Researcher: The target is an SprT-like domain-containing protein from Pseudomonadota.

Target sequence: MAPHSVKPNLRDFQRAKFYRFEEAVIQRHPLNQLLSLDQCRVLAHKYNATVLVKDGRGRRHAGASYEDNLITLPRWSRQTTIVLHEVAHTLVDSQYYPHHGAEFAGALIGLLSRESIGTVESNTGAMLAARLKIDLGWICSDAFSQRNKMLR

Starting binder: MSINVKDPASAKRAAEEIYREARRQGIDLKTFKIQAALQFLKNGATPEEMKIAERAIDEVDREARR

Co-folded model of the target and the binder:
């Protein structure tokens, strides 16, 4: 906790590059499937046992709040990789890290691998990932376990 | 490949094998480290085992940079 420290610069420096990588590689993976809202909850709870998963009624886009431990999923966004994207936002504290920074990228890539969704195995995936900052520690860390330990 | 990450020596040997193959394919060190971490995850490494794996990957990286 750092309520009295100078806040870091949280500029989302690689947002466009990350979404390009996600659209070109991640979302096209054969295991990225449409899910019911209940299936989204099951998937999300696998990696964040306490996250609230709500209907994104009226919203254009999926959303997440680290602070509220909450994911909102309009119908079109209920896909395997989008659920994991939003779960990663509930695991990486946006108060201290850019929304799509190296830590988020590491966390999401780790989650995708646990779901057998390859990211850097293809030539295209490796090439696009080379342009990103990706934190190895967050790939290797059990981010969902760390959040659960804090919530004990 | 059989990946055993239950102790540091076994994790180190696995990371070295992955590195040798990455070298053969012309893969740079940054990409090697990401691919190695993902390979350990795909082979079912537990959270504790991933801590061991990360150290092993970092050791291989340091040795490769010498």
């Amino acid at each position: 906790m750092a309520p009295h420290s100078v806040k870091p610069n949280l500029r989302d420096f690689q947002r466009a590059k990350f979404y390009r990588f996600e659209e070109a590689v991640i979302q096209r993976h054969p295991l990225n499937q449409l899910l019911s809202l209940d299936q989204c909850r099951v998937l999300a709870h696998k990696y964040n046992a306490t996250v609230l998963v709500k209907d994104g009624r009226g919203r254009r886009h999926a959303g997440a709040s680290y602070e509220d431990n909450l994911i909102t999923l309009p119908r079109w966004s209920r896909q395997t990789t989008i659920v994991l994207h939003e779960v990663a936002h509930t695991l990486v504290d946006s108060q201290y890290y850019p929304h799509h920074g190296a830590e988020f990228a590491g966390a999401l890539i780790g989650l995708l691998s646990r779901e057998s969704i390859g990211t850097v195995e293809s030539n295209t995936g490796a090439m696009l990932a080379a342009r990103l900052k990706i934190d190895l520690g967050w790939i290797c860390s059990d981010a969902f376990s760390q959040r659960n330990k804090m919530l004990r | 490949m059989s990946i055993n990450v239950k102790d540091p020596a076994s994790a180190k040997r696995a990371a070295e094998e992955i590195y040798r193959e990455a070298r053969r394919q012309g893969i740079d060190l940054k990409t090697f480290k990401i691919q190695a971490a993902l390979q350990f995850l795909k082979n079912g490494a537990t959270p504790e085992e991933m801590k061991i794996a990360e150290r092993a990957i970092d050791e291989v990286d340091r040795e490769a940079r010498r």

Modeller: All structures and outcomes here come from a structure prediction model and its scoring of the interface, without experimental confirmation.

Researcher: The first step is I57V, in the binder's third helix, where the isoleucine only grazes target L136. What happens?

Modeller: It comes out far behind the starting design in the prediction, with no reliable placement on the target. So marginal a contact doesn't explain the loss.

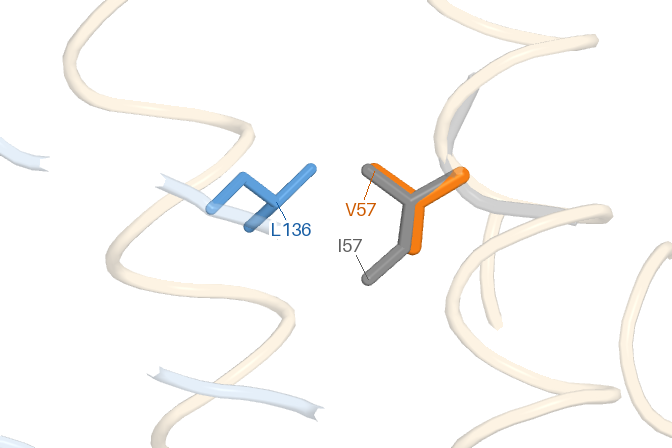
I57V overlaid on the earlier pose near target L136, with the old side chain gray, the new one orange and target residues blue. Here and below, any dashes link polar atoms that lie close in one sampled model; the text counts only contacts that most of the models share.

Researcher: What about E54H, in the same helix? The glutamate rests against target L136 and C140.

Modeller: That is predicted to be beneficial, and it becomes the current lead. Histidine touches the same two residues. Its mostly uncharged ring probably suits this nonpolar patch better than a carboxylate, which is costly to withdraw from water.

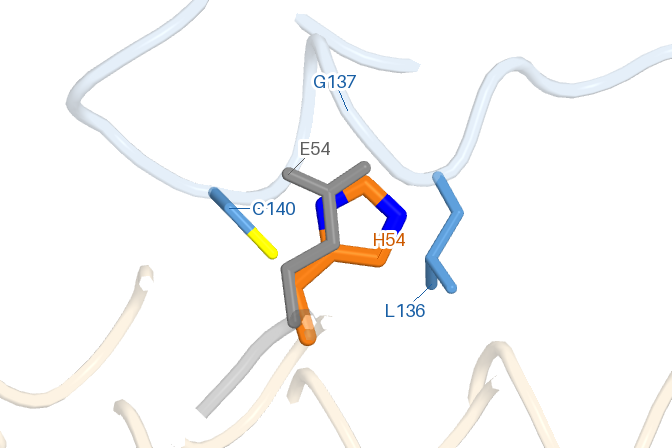
E54H beside target L136, G137 and C140.

Researcher: In the binder's second helix, K33 lies against target L136. How does K33I fare?

Modeller: It is far inferior to the current lead by the score, and its binding mode is uncertain. Lysine's long, flexible stem may reach the leucine in a way that a short, branched side chain cannot.

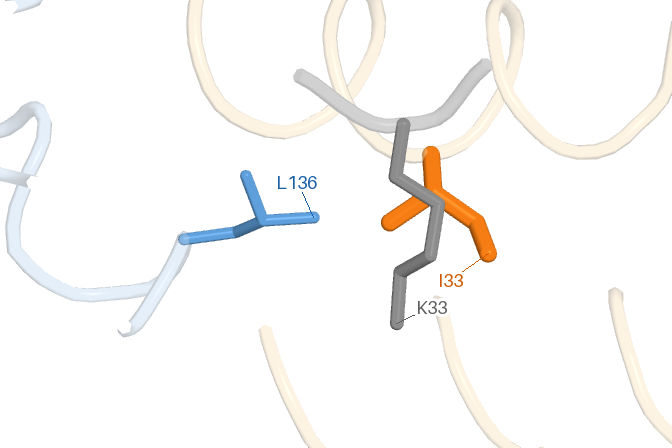
K33I with target L136.

Researcher: Binder K30, also in helix 2, hydrogen-bonds to the target backbone at A130 and L132. What does K30M do?

Modeller: It gives a much poorer predicted binder, with no dependable pose. Methionine has a similar shape but lacks the ammonium group that donates hydrogen bonds to backbone carbonyls, so that tip likely matters.

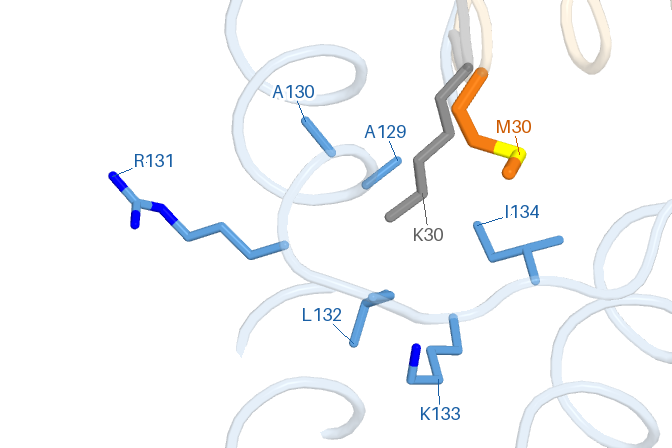
K30M superimposed on the earlier pose, with target residues A129 through I134.

Researcher: Next is I34W. This helix 2 isoleucine sits among target V120, I134 and I139.

Modeller: The change is predicted to be strongly deleterious. The model cannot settle on a complex, possibly because tryptophan is too bulky for that hydrophobic cluster.

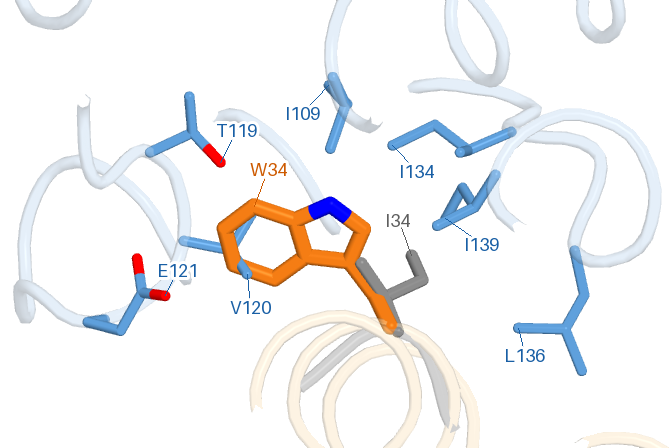
I34W laid onto the earlier pose, near target V120, I134, L136 and I139.

Researcher: Back at binder position 54, histidine contacts target L136 and C140. And H54W?

Modeller: It falls far behind in the prediction and yields no trustworthy pose. Tryptophan is more hydrophobic, but its double ring may not fit where histidine's single ring does.

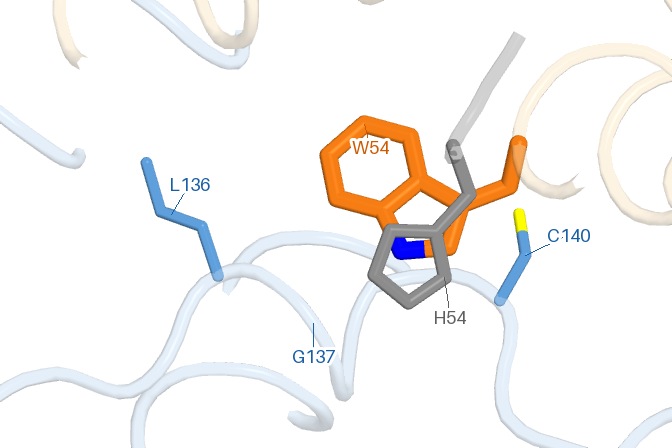
H54W next to target L136, G137 and C140.

Researcher: And if H54K replaces that same histidine against L136 and C140?

Modeller: The variant is inferior by the score, so H54 stays. Lysine touches target G137 and C140 but loses L136, while binder L41 picks up target G110. Giving up the leucine contact and returning a charge to this patch may both be costly.

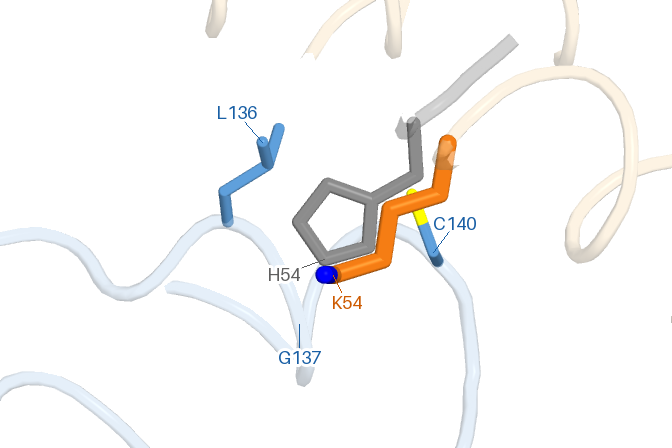
H54K alongside target L136, G137 and C140.

Researcher: D58K reverses a charge in helix 3, where the aspartate just brushes target L136. How does it compare?

Modeller: It comes out ahead in the prediction, so the current lead now carries E54H/D58K. Lysine also only skims L136, leaving the gain unexplained by contacts. Longer-range electrostatics or lysine's greater preference for helices could contribute.

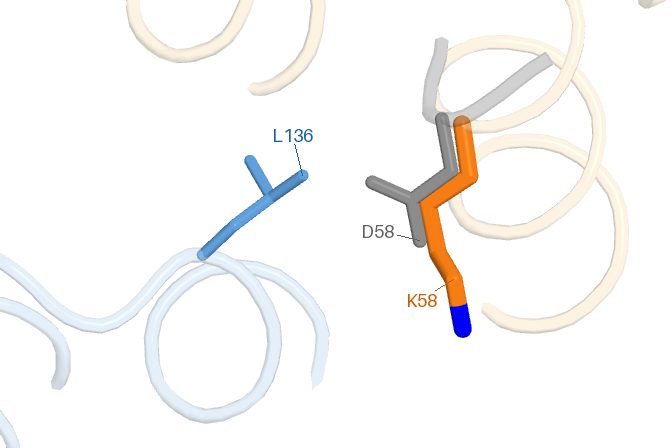
D58K near target L136.

Researcher: What about I34Y, replacing the isoleucine nestled against target V120, I134 and I139?

Modeller: It is a far poorer predicted binder. Tyrosine contacts target A129, A130, I134, L136 and I139 and hydrogen-bonds to the I134 backbone. However, it leaves V120, and binder Q35 loses its hydrogen bond to that residue's backbone. Together with I34W, this suggests that a compact fit beside V120 matters more than wider contact.

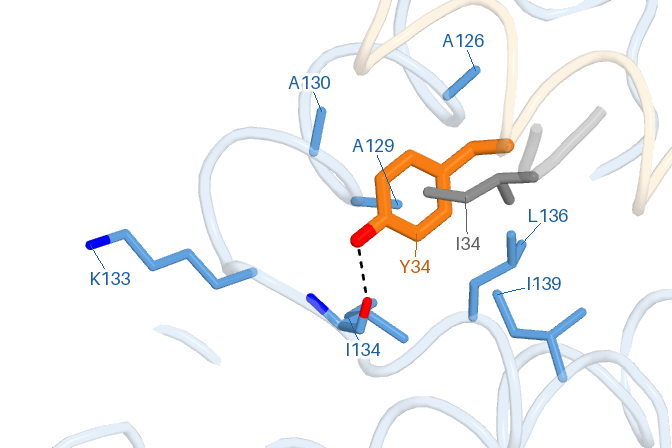
I34Y among target A129, A130, I134, L136 and I139.

Researcher: In the current lead, Q35 on helix 2 still bonds to the backbone of target V120. What comes of Q35R?

Modeller: It is superior by the score and joins E54H/D58K in the current lead. Arginine hydrogen-bonds to the backbone of both V120 and E121 and lies against both. Its longer reach and multiple donors probably hold this target loop more fully, and its charge may suit the nearby glutamate.

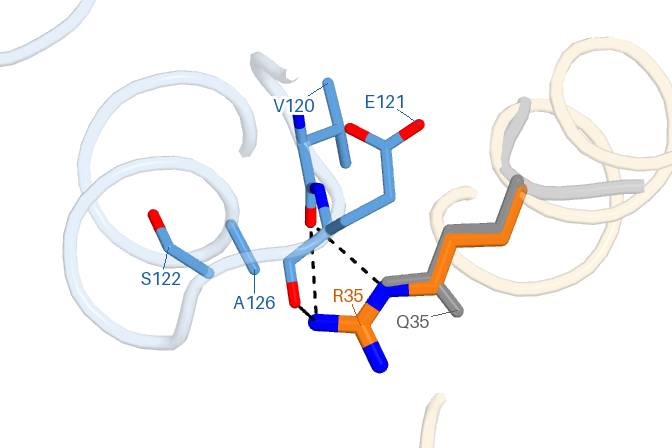
Q35R with target V120, E121, S122 and A126.

Researcher: Further along helix 2, K42 forms a salt bridge with target E121. How does K42T do?

Modeller: It is predicted to be highly deleterious, and no convincing complex emerges. Threonine is short and uncharged, so losing the salt bridge is a likely cause.

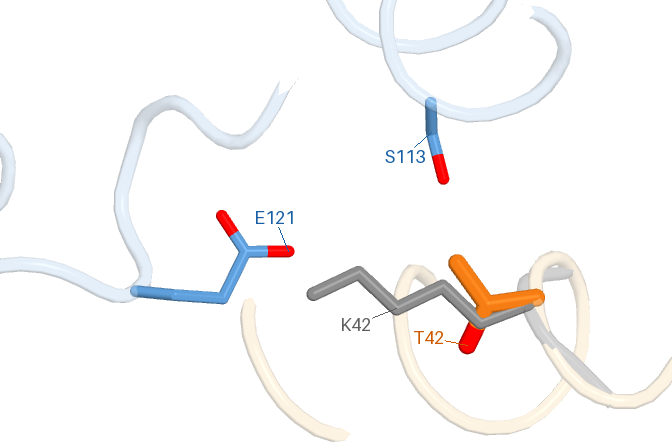
K42T overlaid on the earlier pose, with target S113 and E121.

Researcher: Its neighbour L41 leans on target S113 in the current lead. What does L41Y give?

Modeller: A much poorer predicted binder, whose position on the target is unresolved. The longer, rigid ring may crowd the target helix that carries S113.

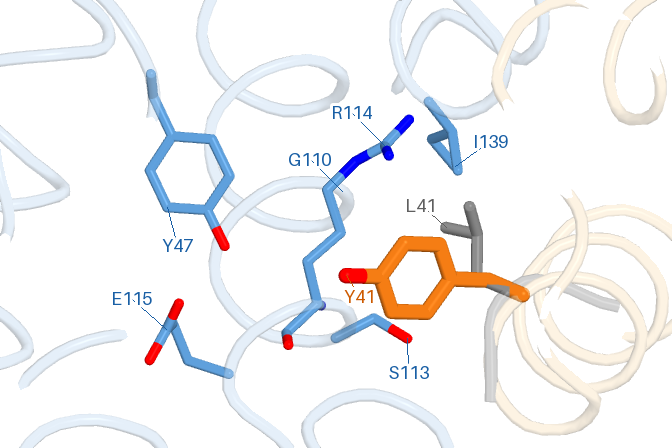
L41Y placed on the earlier pose, near target G110, S113 and R114.

Researcher: Binder K30 now bonds to the target backbone at A129, A130 and L132. What happens with K30W?

Modeller: It is far inferior by the score, with no reliable pose. A bulky indole with a single donor presumably cannot serve a cluster of carbonyls as lysine does.

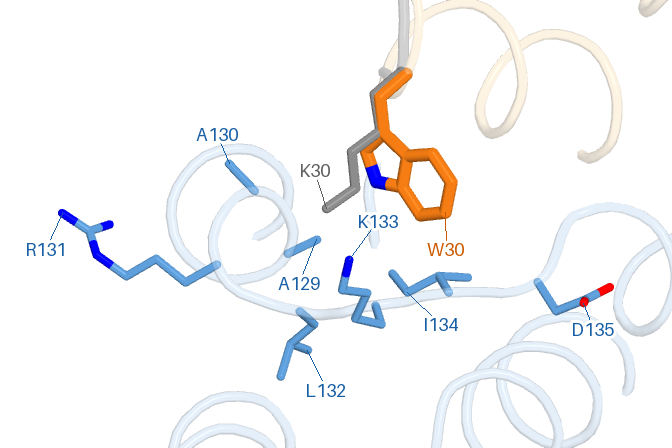
K30W superimposed on the earlier pose, beside target residues A129 through D135.

Researcher: And K30V, putting a small side chain in place of the lysine that makes those backbone bonds?

Modeller: That also lands far behind in the prediction, without a settled placement. Methionine, tryptophan and valine differ widely in size, which points to their shared lack of a charged tip.

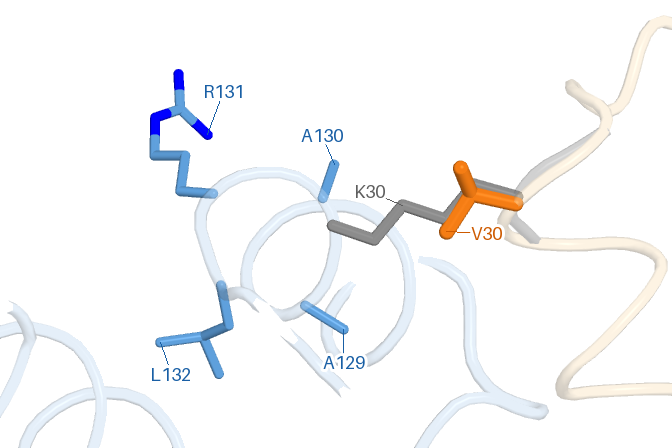
K30V laid onto the earlier pose, with target A129, A130, R131 and L132.

Researcher: In helix 3, M50 sits against target C140. How does M50F fare?

Modeller: The change is predicted to be strongly deleterious, and the binding mode becomes doubtful. Both side chains are hydrophobic, so methionine's flexibility may allow a fit that a rigid ring does not.

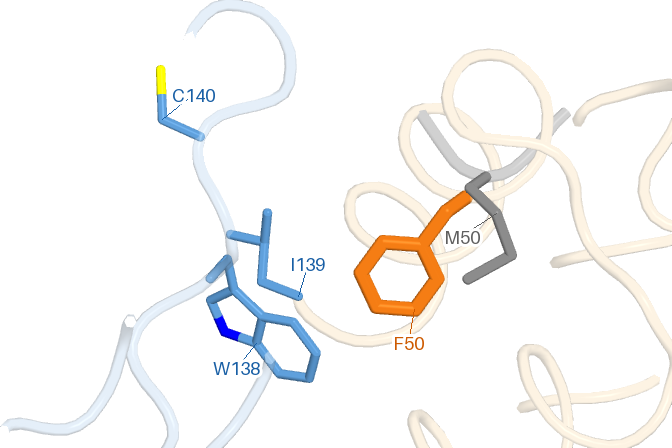
M50F beside target W138, I139 and C140.

Researcher: What about K42N, at the lysine paired with target E121?

Modeller: It comes out far behind the current lead in the prediction. Asparagine only grazes target S113 and V120, and the binder shifts. Binder R35, A37 and L38 gain contacts with target T124, I139 and V120 respectively, but K30 loses its backbone bonds. Taken with K42T, this suggests that the salt bridge helps keep the whole helix in register.

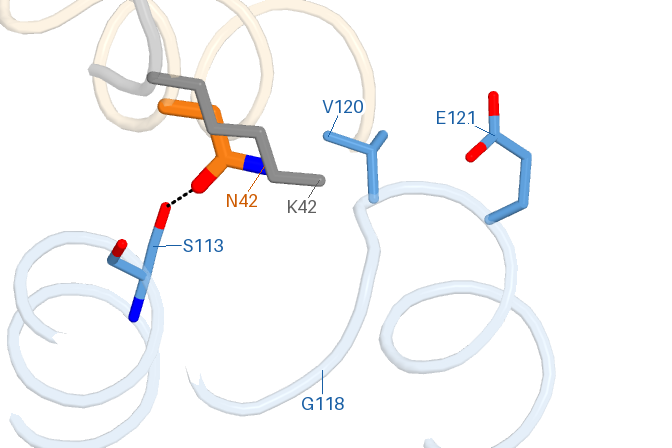
K42N with target S113, G118, V120 and E121.

Researcher: Which design ranks highest overall?

Modeller: The one carrying Q35R/E54H/D58K. It is a far better predicted binder than the start, with a confidently modelled interface.

Final sequence: MSINVKDPASAKRAAEEIYREARRQGIDLKTFKIRAALQFLKNGATPEEMKIAHRAIKEVDREARR

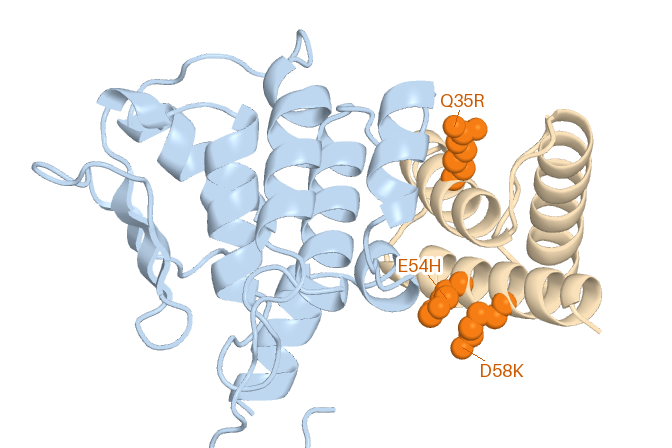
The final complex, with the target pale blue, the binder pale orange and the side chains changed by Q35R/E54H/D58K as orange spheres.

Researcher: So what does this target want from a binder?

Modeller: The predictions favor a hydrophobic centre flanked by positively charged anchors, mostly on binder helix 2. At one end, K30 bonds to the target backbone at A129, A130 and L132. At the other, K42 pairs with target E121, and between them R35 holds the backbone of target V120 and E121.

For the centre they favor aliphatic side chains: binder I34 against target V120, I134 and I139, L41 against target S113, and the stem of K33 on target L136. Binder L38 meets target I109 and E121, though no step tests it. On helix 3, they favor flexible M50 and the modest ring of H54 around target C140, along with isoleucine at 57 and lysine at 58, whose contacts don't explain their value.

They disfavor removing the lysines at binder positions 30, 33 and 42, putting large aromatics at 34, 41, 50 or 54, placing a full charge at 54, and shortening I57. Added contacts do not appear to make up for a lost anchor.